Client: A tryptophan stands out among the helical residues of this site, with glutamates, a histidine and a methionine nearby. The protein is an HTH marR-type domain-containing protein from Bacillales, and I have a nanobody to start from.

Target sequence: MLNTYIKECLYFTANRLSRVITKMAEDEFAASGLSPTYAYLLMAVYEKEGISQKELGEILHLQPSTVTRLVEKLAVKGLVYNRVEGRMSLIYTTDKGKALEKVIHECWMNLRSRYGAILGHAEGDELSLRLYEVSDQLENKD

Starting nanobody: QVQLVESGGGLVQPGRSLRLSCAASGYDFSEYFYAWYRQAPGKQRELVASINHKGFPHYADSVKGRFTISRDNGKNTVYLQMNSLKPEDTAVYYCNVFGTRYWGQGTQVTVSS

Structure prediction before any mutation:
Amino acid sequence: MLNTYIKECLYFTANRLSRVITKMAEDEFAASGLSPTYAYLLMAVYEKEGISQKELGEILHLQPSTVTRLVEKLAVKGLVYNRVEGRMSLIYTTDKGKALEKVIHECWMNLRSRYGAILGHAEGDELSLRLYEVSDQLENKD
Amino acid sequence: QVQLVESGGGLVQPGRSLRLSCAASGYDFSEYFYAWYRQAPGKQRELVASINHKGFPHYADSVKGRFTISRDNGKNTVYLQMNSLKPEDTAVYYCNVFGTRYWGQGTQVTVSS
Repeated sequence: MLNTYIKECLYFTANRLSRVITKMAEDEFAASGLSPTYAYLLMAVYEKEGISQKELGEILHLQPSTVTRLVEKLAVKGLVYNRVEGRMSLIYTTDKGKALEKVIHECWMNLRSRYGAILGHAEGDELSLRLYEVSDQLENKD
Repeated sequence: QVQLVESGGGLVQPGRSLRLSCAASGYDFSEYFYAWYRQAPGKQRELVASINHKGFPHYADSVKGRFTISRDNGKNTVYLQMNSLKPEDTAVYYCNVFGTRYWGQGTQVTVSS
């Protein structure tokens, strides 16, 4: 009976998976000096210098207040700066922030390799894509 | 649809070099990451090298310093330059659109005296 509640509901299984993968990600991203959440924010800025905080929230699926706090922390670390253009805050990397791009990419690859070695690389990729699709479906049907 | 065709495999002596090529077609080549995997008999398929859309490479520890991955977006081709080959490098080498189910057919590399 309890095994059914634990195994057959997305709430419990998804949250358990989240905790497990977060520990792996924290271990692998330690080489960047950043937690995975901050590293992903920088990854978004690398793809579009001058990205708005609104766009960051949309791409990273984060609340506006969360994006604000993350950007402020990265700015204090000297990794990004913002420019205000009209009503928009646009985010840019500093030279120090840009210098982390290759290390952050390596951390991302190492995380994928770590869980891929356990799950099978094809299986890990399929699961990742499926989780993204399911999250999108559940958010858009709410 | 997506097609990947590997070439350049063969039989070589230890210490020699080979260059593998992976020709891609059927999509916008420049937007994707690519990888080389290999599989030796009785072993799991393992990542050898990958390259992102900006040309940033990643290498397995076992090949770092000996292998070089590169891409030519003008020719829709990914390369793996394999130097200082060892018998342990013997495997079927596969090209992959990174993070997807799109695989090439594989090319055999055999390193033996």

How do they meet?

Consultant: Every structure and outcome here is a computed prediction, and none is a laboratory measurement. Numbering runs sequentially along each chain, with no antibody scheme.

The tryptophan is the target's Trp108, contacted by the binder's Phe33 in CDR1 and Phe98 in CDR3. From CDR2, His53 and Lys54 reach the target's Glu47, while Asn52, Phe56 and His58 lie along the helix carrying its His105. The binder's framework Tyr37 rests on the target's His121, and its Arg101 forms a salt bridge with Glu126.

Client: What does Phe98 to Leu, in the binder's CDR3, do?

Consultant: Predicted affinity is higher, and this becomes the running best. Leucine keeps the same target partners as phenylalanine: Trp108, Met109 and Arg112. The contacts alone don't explain the gain, though a smaller, more flexible hydrophobic side chain may fit between them more comfortably.

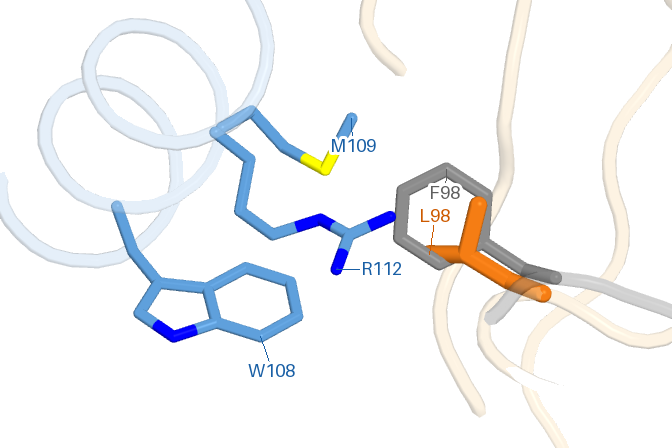
Phe98 to Leu beside Trp108, Met109 and Arg112, with the old side chain gray, the new one orange and target residues blue. In every panel, a dashed line is a polar contact in that particular model; the text follows the consensus of the predictions, so the two can differ.

Client: And Pro57 to Ala, in CDR2?

Consultant: Predicted affinity is about the same, so the running best stands. Either residue only grazes the target's Glu106, and the loop appears not to need proline's rigidity.

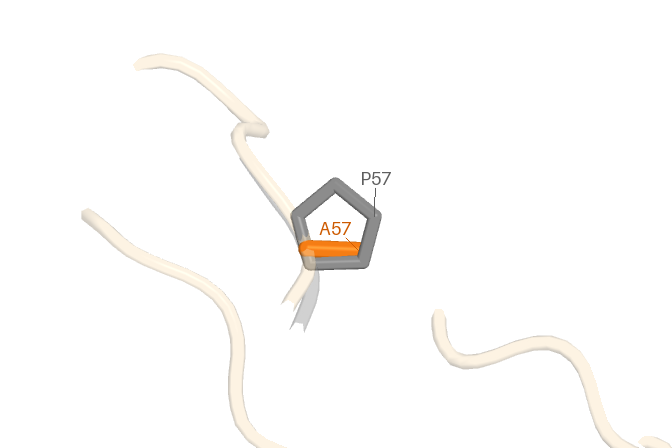
Pro57 to Ala, with no target residue close enough to be drawn.

Client: What about its neighbor, His58 to Tyr?

Consultant: This step gives higher predicted affinity and is carried forward. Histidine lies against the target's Glu106 and Met109 and hydrogen-bonds to Glu106. Tyrosine still lies against both, but also reaches Asn110 and makes its hydrogen bond there instead. The longer aromatic side chain probably helps by covering more of the helix.

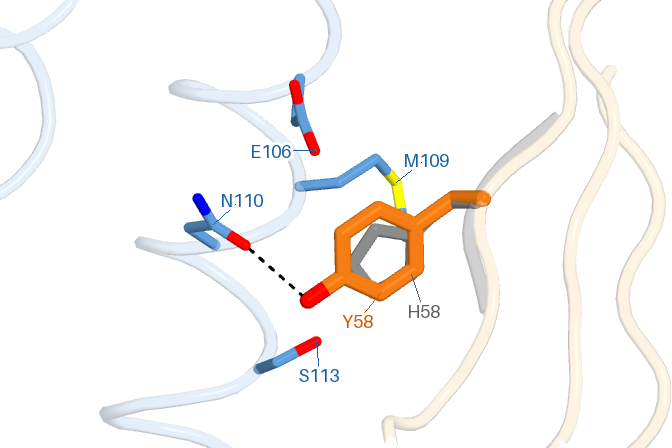
His58 to Tyr, with the target's Glu106, Met109, Asn110 and Ser113.

Client: Suppose Pro57 to Ala comes together with Tyr58 to Trp.

Consultant: Predicted affinity is higher, and both substitutions join the running best. Tryptophan retains the contacts with the target's Glu106 and Met109 and the hydrogen bond to Asn110, while its packing shifts from Asn110 to Ser113. The binder's Ser50 also now meets Met109. Position 57 has no stable contact either way, and alanine alone made little difference earlier, so the broader ring is the likelier cause.

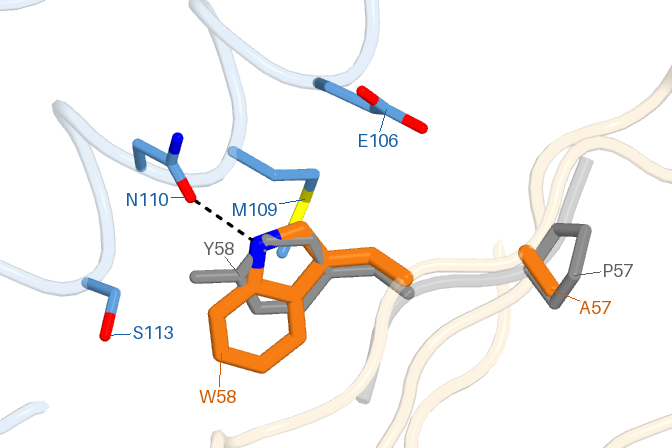
Tyr58 to Trp and Pro57 to Ala, with the target's Glu106, Met109, Asn110 and Ser113.

Client: How about Glu31 to Asp in CDR1, with Arg101 to Ser in CDR3?

Consultant: The pair leaves predicted affinity essentially unchanged and is not kept. Neither binder position holds a lasting contact, before or after. Arg101's initial salt bridge with the target's Glu126 is already absent from the running best.

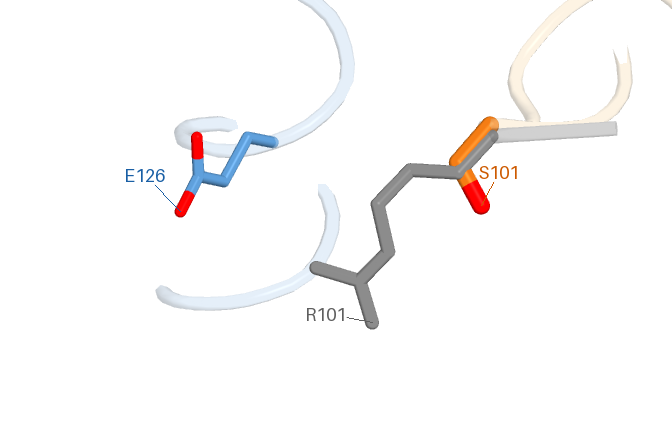
Arg101 to Ser, with the target's Glu126.

Client: What happens with Ser50 to Trp and Lys54 to His, both in CDR2?

Consultant: Predicted affinity is far lower, and the variant cannot be placed reliably on the target. In the running best, Lys54 forms salt bridges with the target's Glu47 and Glu101 and a hydrogen bond to the backbone of Tyr46. Histidine is shorter and mostly uncharged, while tryptophan could crowd the spot where Ser50 meets Met109. Either could be responsible.

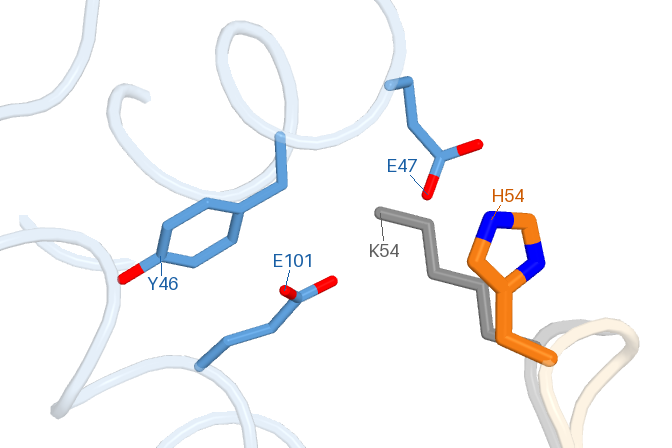
Lys54 to His, laid onto the earlier design's pose, with the target's Tyr46, Glu47 and Glu101.

Client: And Lys54 to Leu, with Thr100 to His in CDR3?

Consultant: Again predicted affinity is much lower, with no trustworthy binding position. Leucine can offer neither lysine's salt bridges nor its hydrogen bond, whereas Thr100 only brushes the target's Asp125. I suspect the loss of a positive charge between two glutamates, but this step doesn't separate the substitutions.

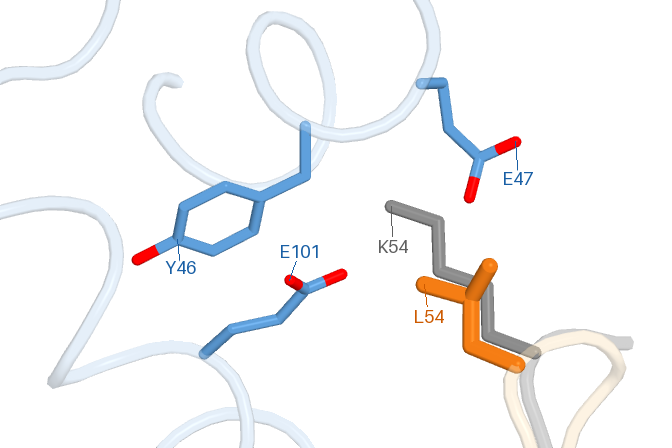
Lys54 to Leu, with the target's Tyr46, Glu47 and Glu101.

Client: What if CDR2 takes Phe56 to Asn and Trp58 to Asn?

Consultant: The result is far lower predicted affinity, and the docking becomes uncertain. Phe56 rests on the target's Glu101, Lys102 and His105, and Trp58 covers the next turns of that helix. Even charged side chains have carbon stems for a ring to lie on, and two small polar amides probably cannot replace that coverage.

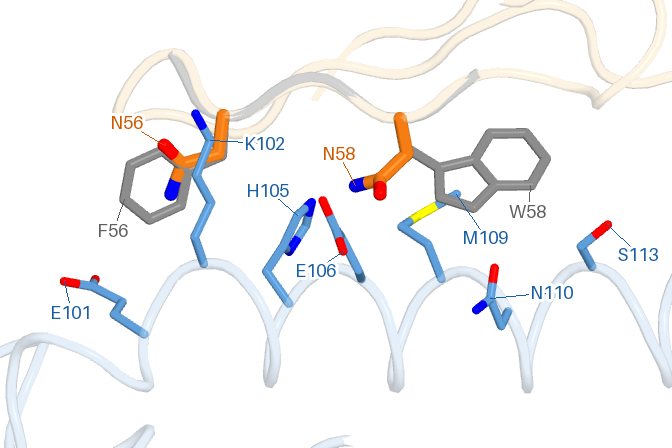
Phe56 to Asn and Trp58 to Asn, laid onto the earlier design's pose, with the target's Glu101, Lys102, His105, Glu106, Met109, Asn110 and Ser113.

Client: What does Arg101 to Ser do by itself?

Consultant: Predicted affinity hardly moves, and the running best keeps arginine. Neither side chain engages the target consistently, which suggests that this CDR3 charge contributes little.

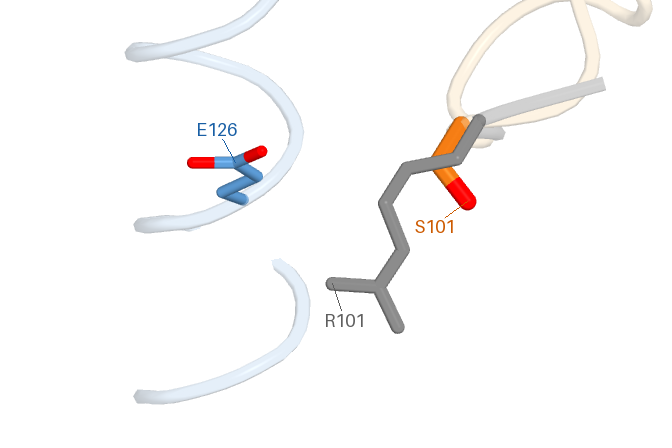
Arg101 to Ser alone, with the target's Glu126.

Client: And His53 to Asn, in CDR2?

Consultant: Here predicted affinity is lower. Histidine hydrogen-bonds to the target's Glu47, which asparagine scarcely reaches. The binder's Lys54 also loses its salt bridge to Glu47, so His53 may help hold that glutamate where both can use it.

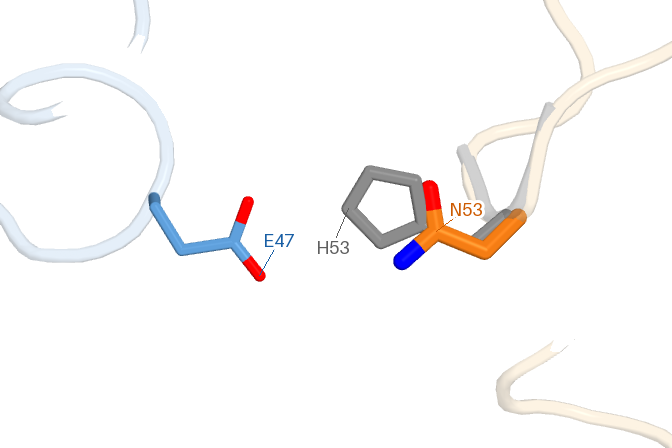
His53 to Asn, with the target's Glu47.

Client: How does Gly99 to Tyr, in CDR3, fare?

Consultant: It gives much lower predicted affinity. Glycine makes only glancing contact with the target's Arg112 and Asp125. Tyrosine settles against Trp108, but the binder's Leu98 loses its own contact there. The ring may displace a better-fitting neighbor, or the loop may need glycine's flexibility.

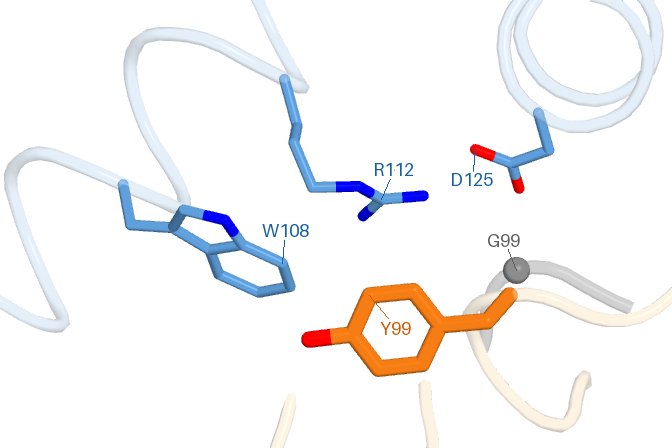
Gly99 to Tyr, with the target's Trp108, Arg112 and Asp125.

Client: What about Phe56 to Ser alone?

Consultant: Predicted affinity is far lower, and no dependable pose emerges. Serine is presumably too small to cover the target's Glu101, Lys102 and His105. With nothing else changed, the loss can be traced to replacing this one CDR2 ring.

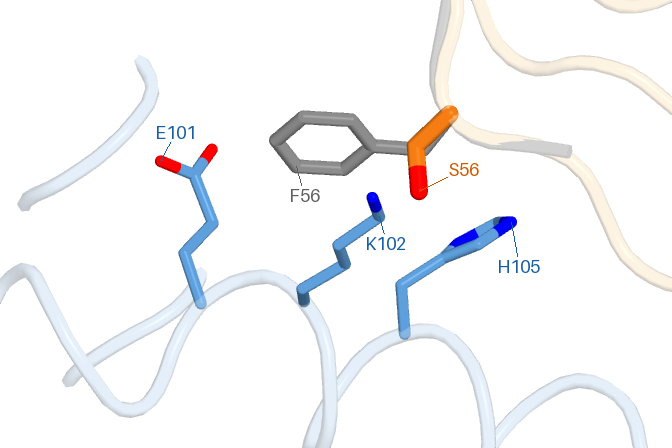
Phe56 to Ser, laid onto the earlier design's pose, with the target's Glu101, Lys102 and His105.

Client: And Phe56 to Gly, with Arg101 to Glu?

Consultant: That combination also has far lower predicted affinity, leaving the binder's placement in doubt. Glycine removes the ring from the same patch, which could be enough, given the serine result. Arg101 has no regular partner, but an effect of reversing its charge can't be excluded.

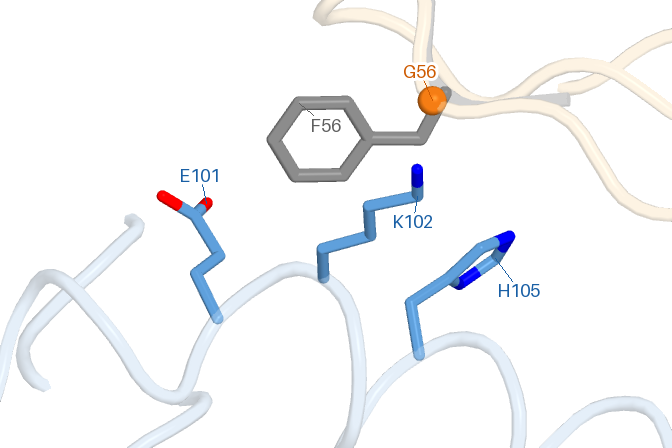
Phe56 to Gly, with the target's Glu101, Lys102 and His105.

Client: What comes of Ser50 to Thr, in CDR2?

Consultant: Lower predicted affinity. Both residues touch the target's Met109, so the contacts offer no explanation. Threonine's extra methyl may crowd a tight space, which would also fit the variant with tryptophan here.

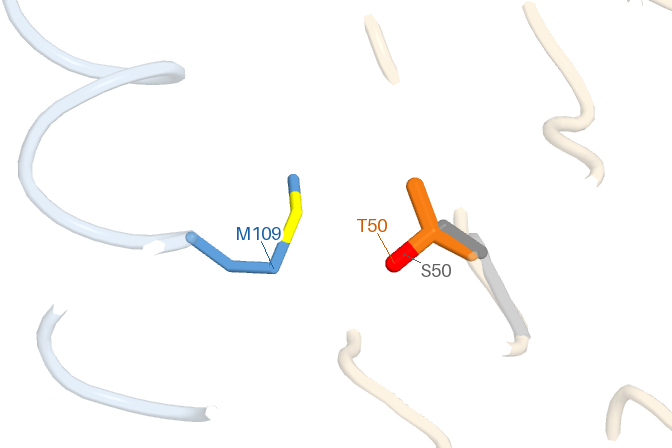
Ser50 to Thr, with the target's Met109.

Client: Take Phe33 to Tyr in CDR1, together with Lys54 to Arg.

Consultant: Predicted affinity is much lower. Tyrosine sits against the target's His105 and Trp108, as phenylalanine does in the running best. Arginine keeps the hydrogen bond to the Tyr46 backbone and the salt bridge with Glu101, but loses the one with Glu47. Positive charge alone may not suffice there, although tyrosine's added hydroxyl could also be costly.

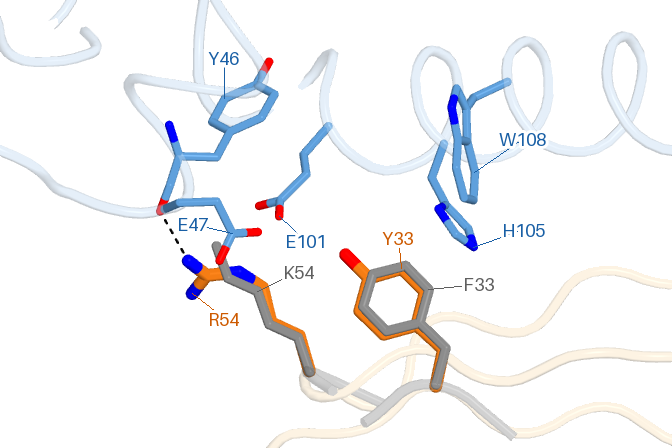
Lys54 to Arg and Phe33 to Tyr, with the target's Tyr46, Glu47, Glu101, His105 and Trp108.

Client: And Phe33 to Ile, with His53 to Tyr?

Consultant: With these two, predicted affinity is lower. Isoleucine holds on to the target's Trp108 but lets go of His105. Tyrosine hydrogen-bonds to Glu47 and leans against it, yet the binder's Lys54 again loses its salt bridge there. Either loss might account for the result.

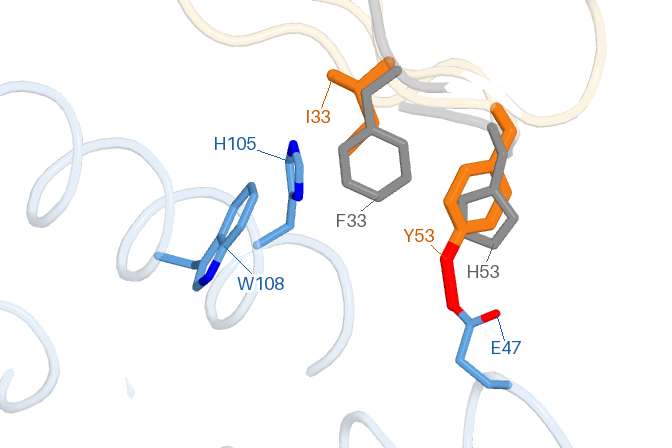
Phe33 to Ile and His53 to Tyr, with the target's Glu47, His105 and Trp108.

Client: Which design is best overall?

Consultant: The one combining Pro57 to Ala, His58 to Trp and Phe98 to Leu. Its predicted affinity is far higher than the starting nanobody's, with moderate confidence in the modelled interface.

Final sequence: QVQLVESGGGLVQPGRSLRLSCAASGYDFSEYFYAWYRQAPGKQRELVASINHKGFAWYADSVKGRFTISRDNGKNTVYLQMNSLKPEDTAVYYCNVLGTRYWGQGTQVTVSS

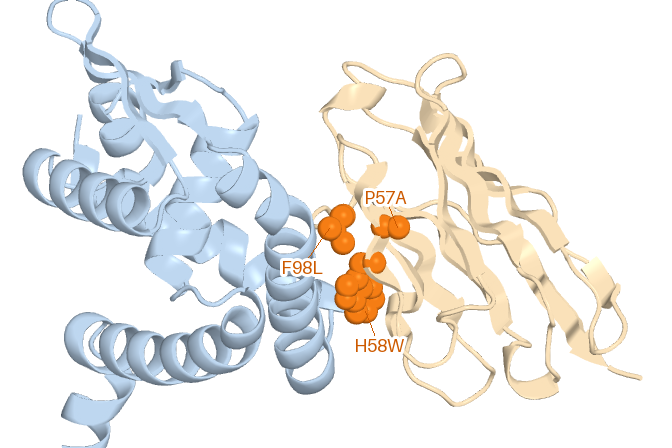
The whole final complex, with the target pale blue, the binder pale orange and the side chains that differ from the start as orange spheres.

Client: So what does this target want from a binder?

Consultant: The predictions favor hydrophobic coverage of one helix, with a polar anchor beside it. On the binder, that means Phe56 over the target's Glu101, Lys102 and His105, and a large aromatic at 58, preferably tryptophan, spanning Glu106 to Ser113 and hydrogen-bonding to Asn110. Leu98 suits the patch around Trp108 and Met109. Phe33 is worth keeping against His105 and Trp108, though it is never varied alone.

For the anchor, they favor His53 and Lys54 together at the target's Glu47, with the lysine also reaching Glu101 and the Tyr46 backbone. Every variant that disturbs this pair has lower predicted affinity, although most carry a second substitution.

Binder positions 31, 57 and 101 appear tolerant of modest changes. The predictions argue against shrinking Phe56, adding bulk at Ser50 or Gly99, and giving up the salt bridge between the binder's Lys54 and the target's Glu47.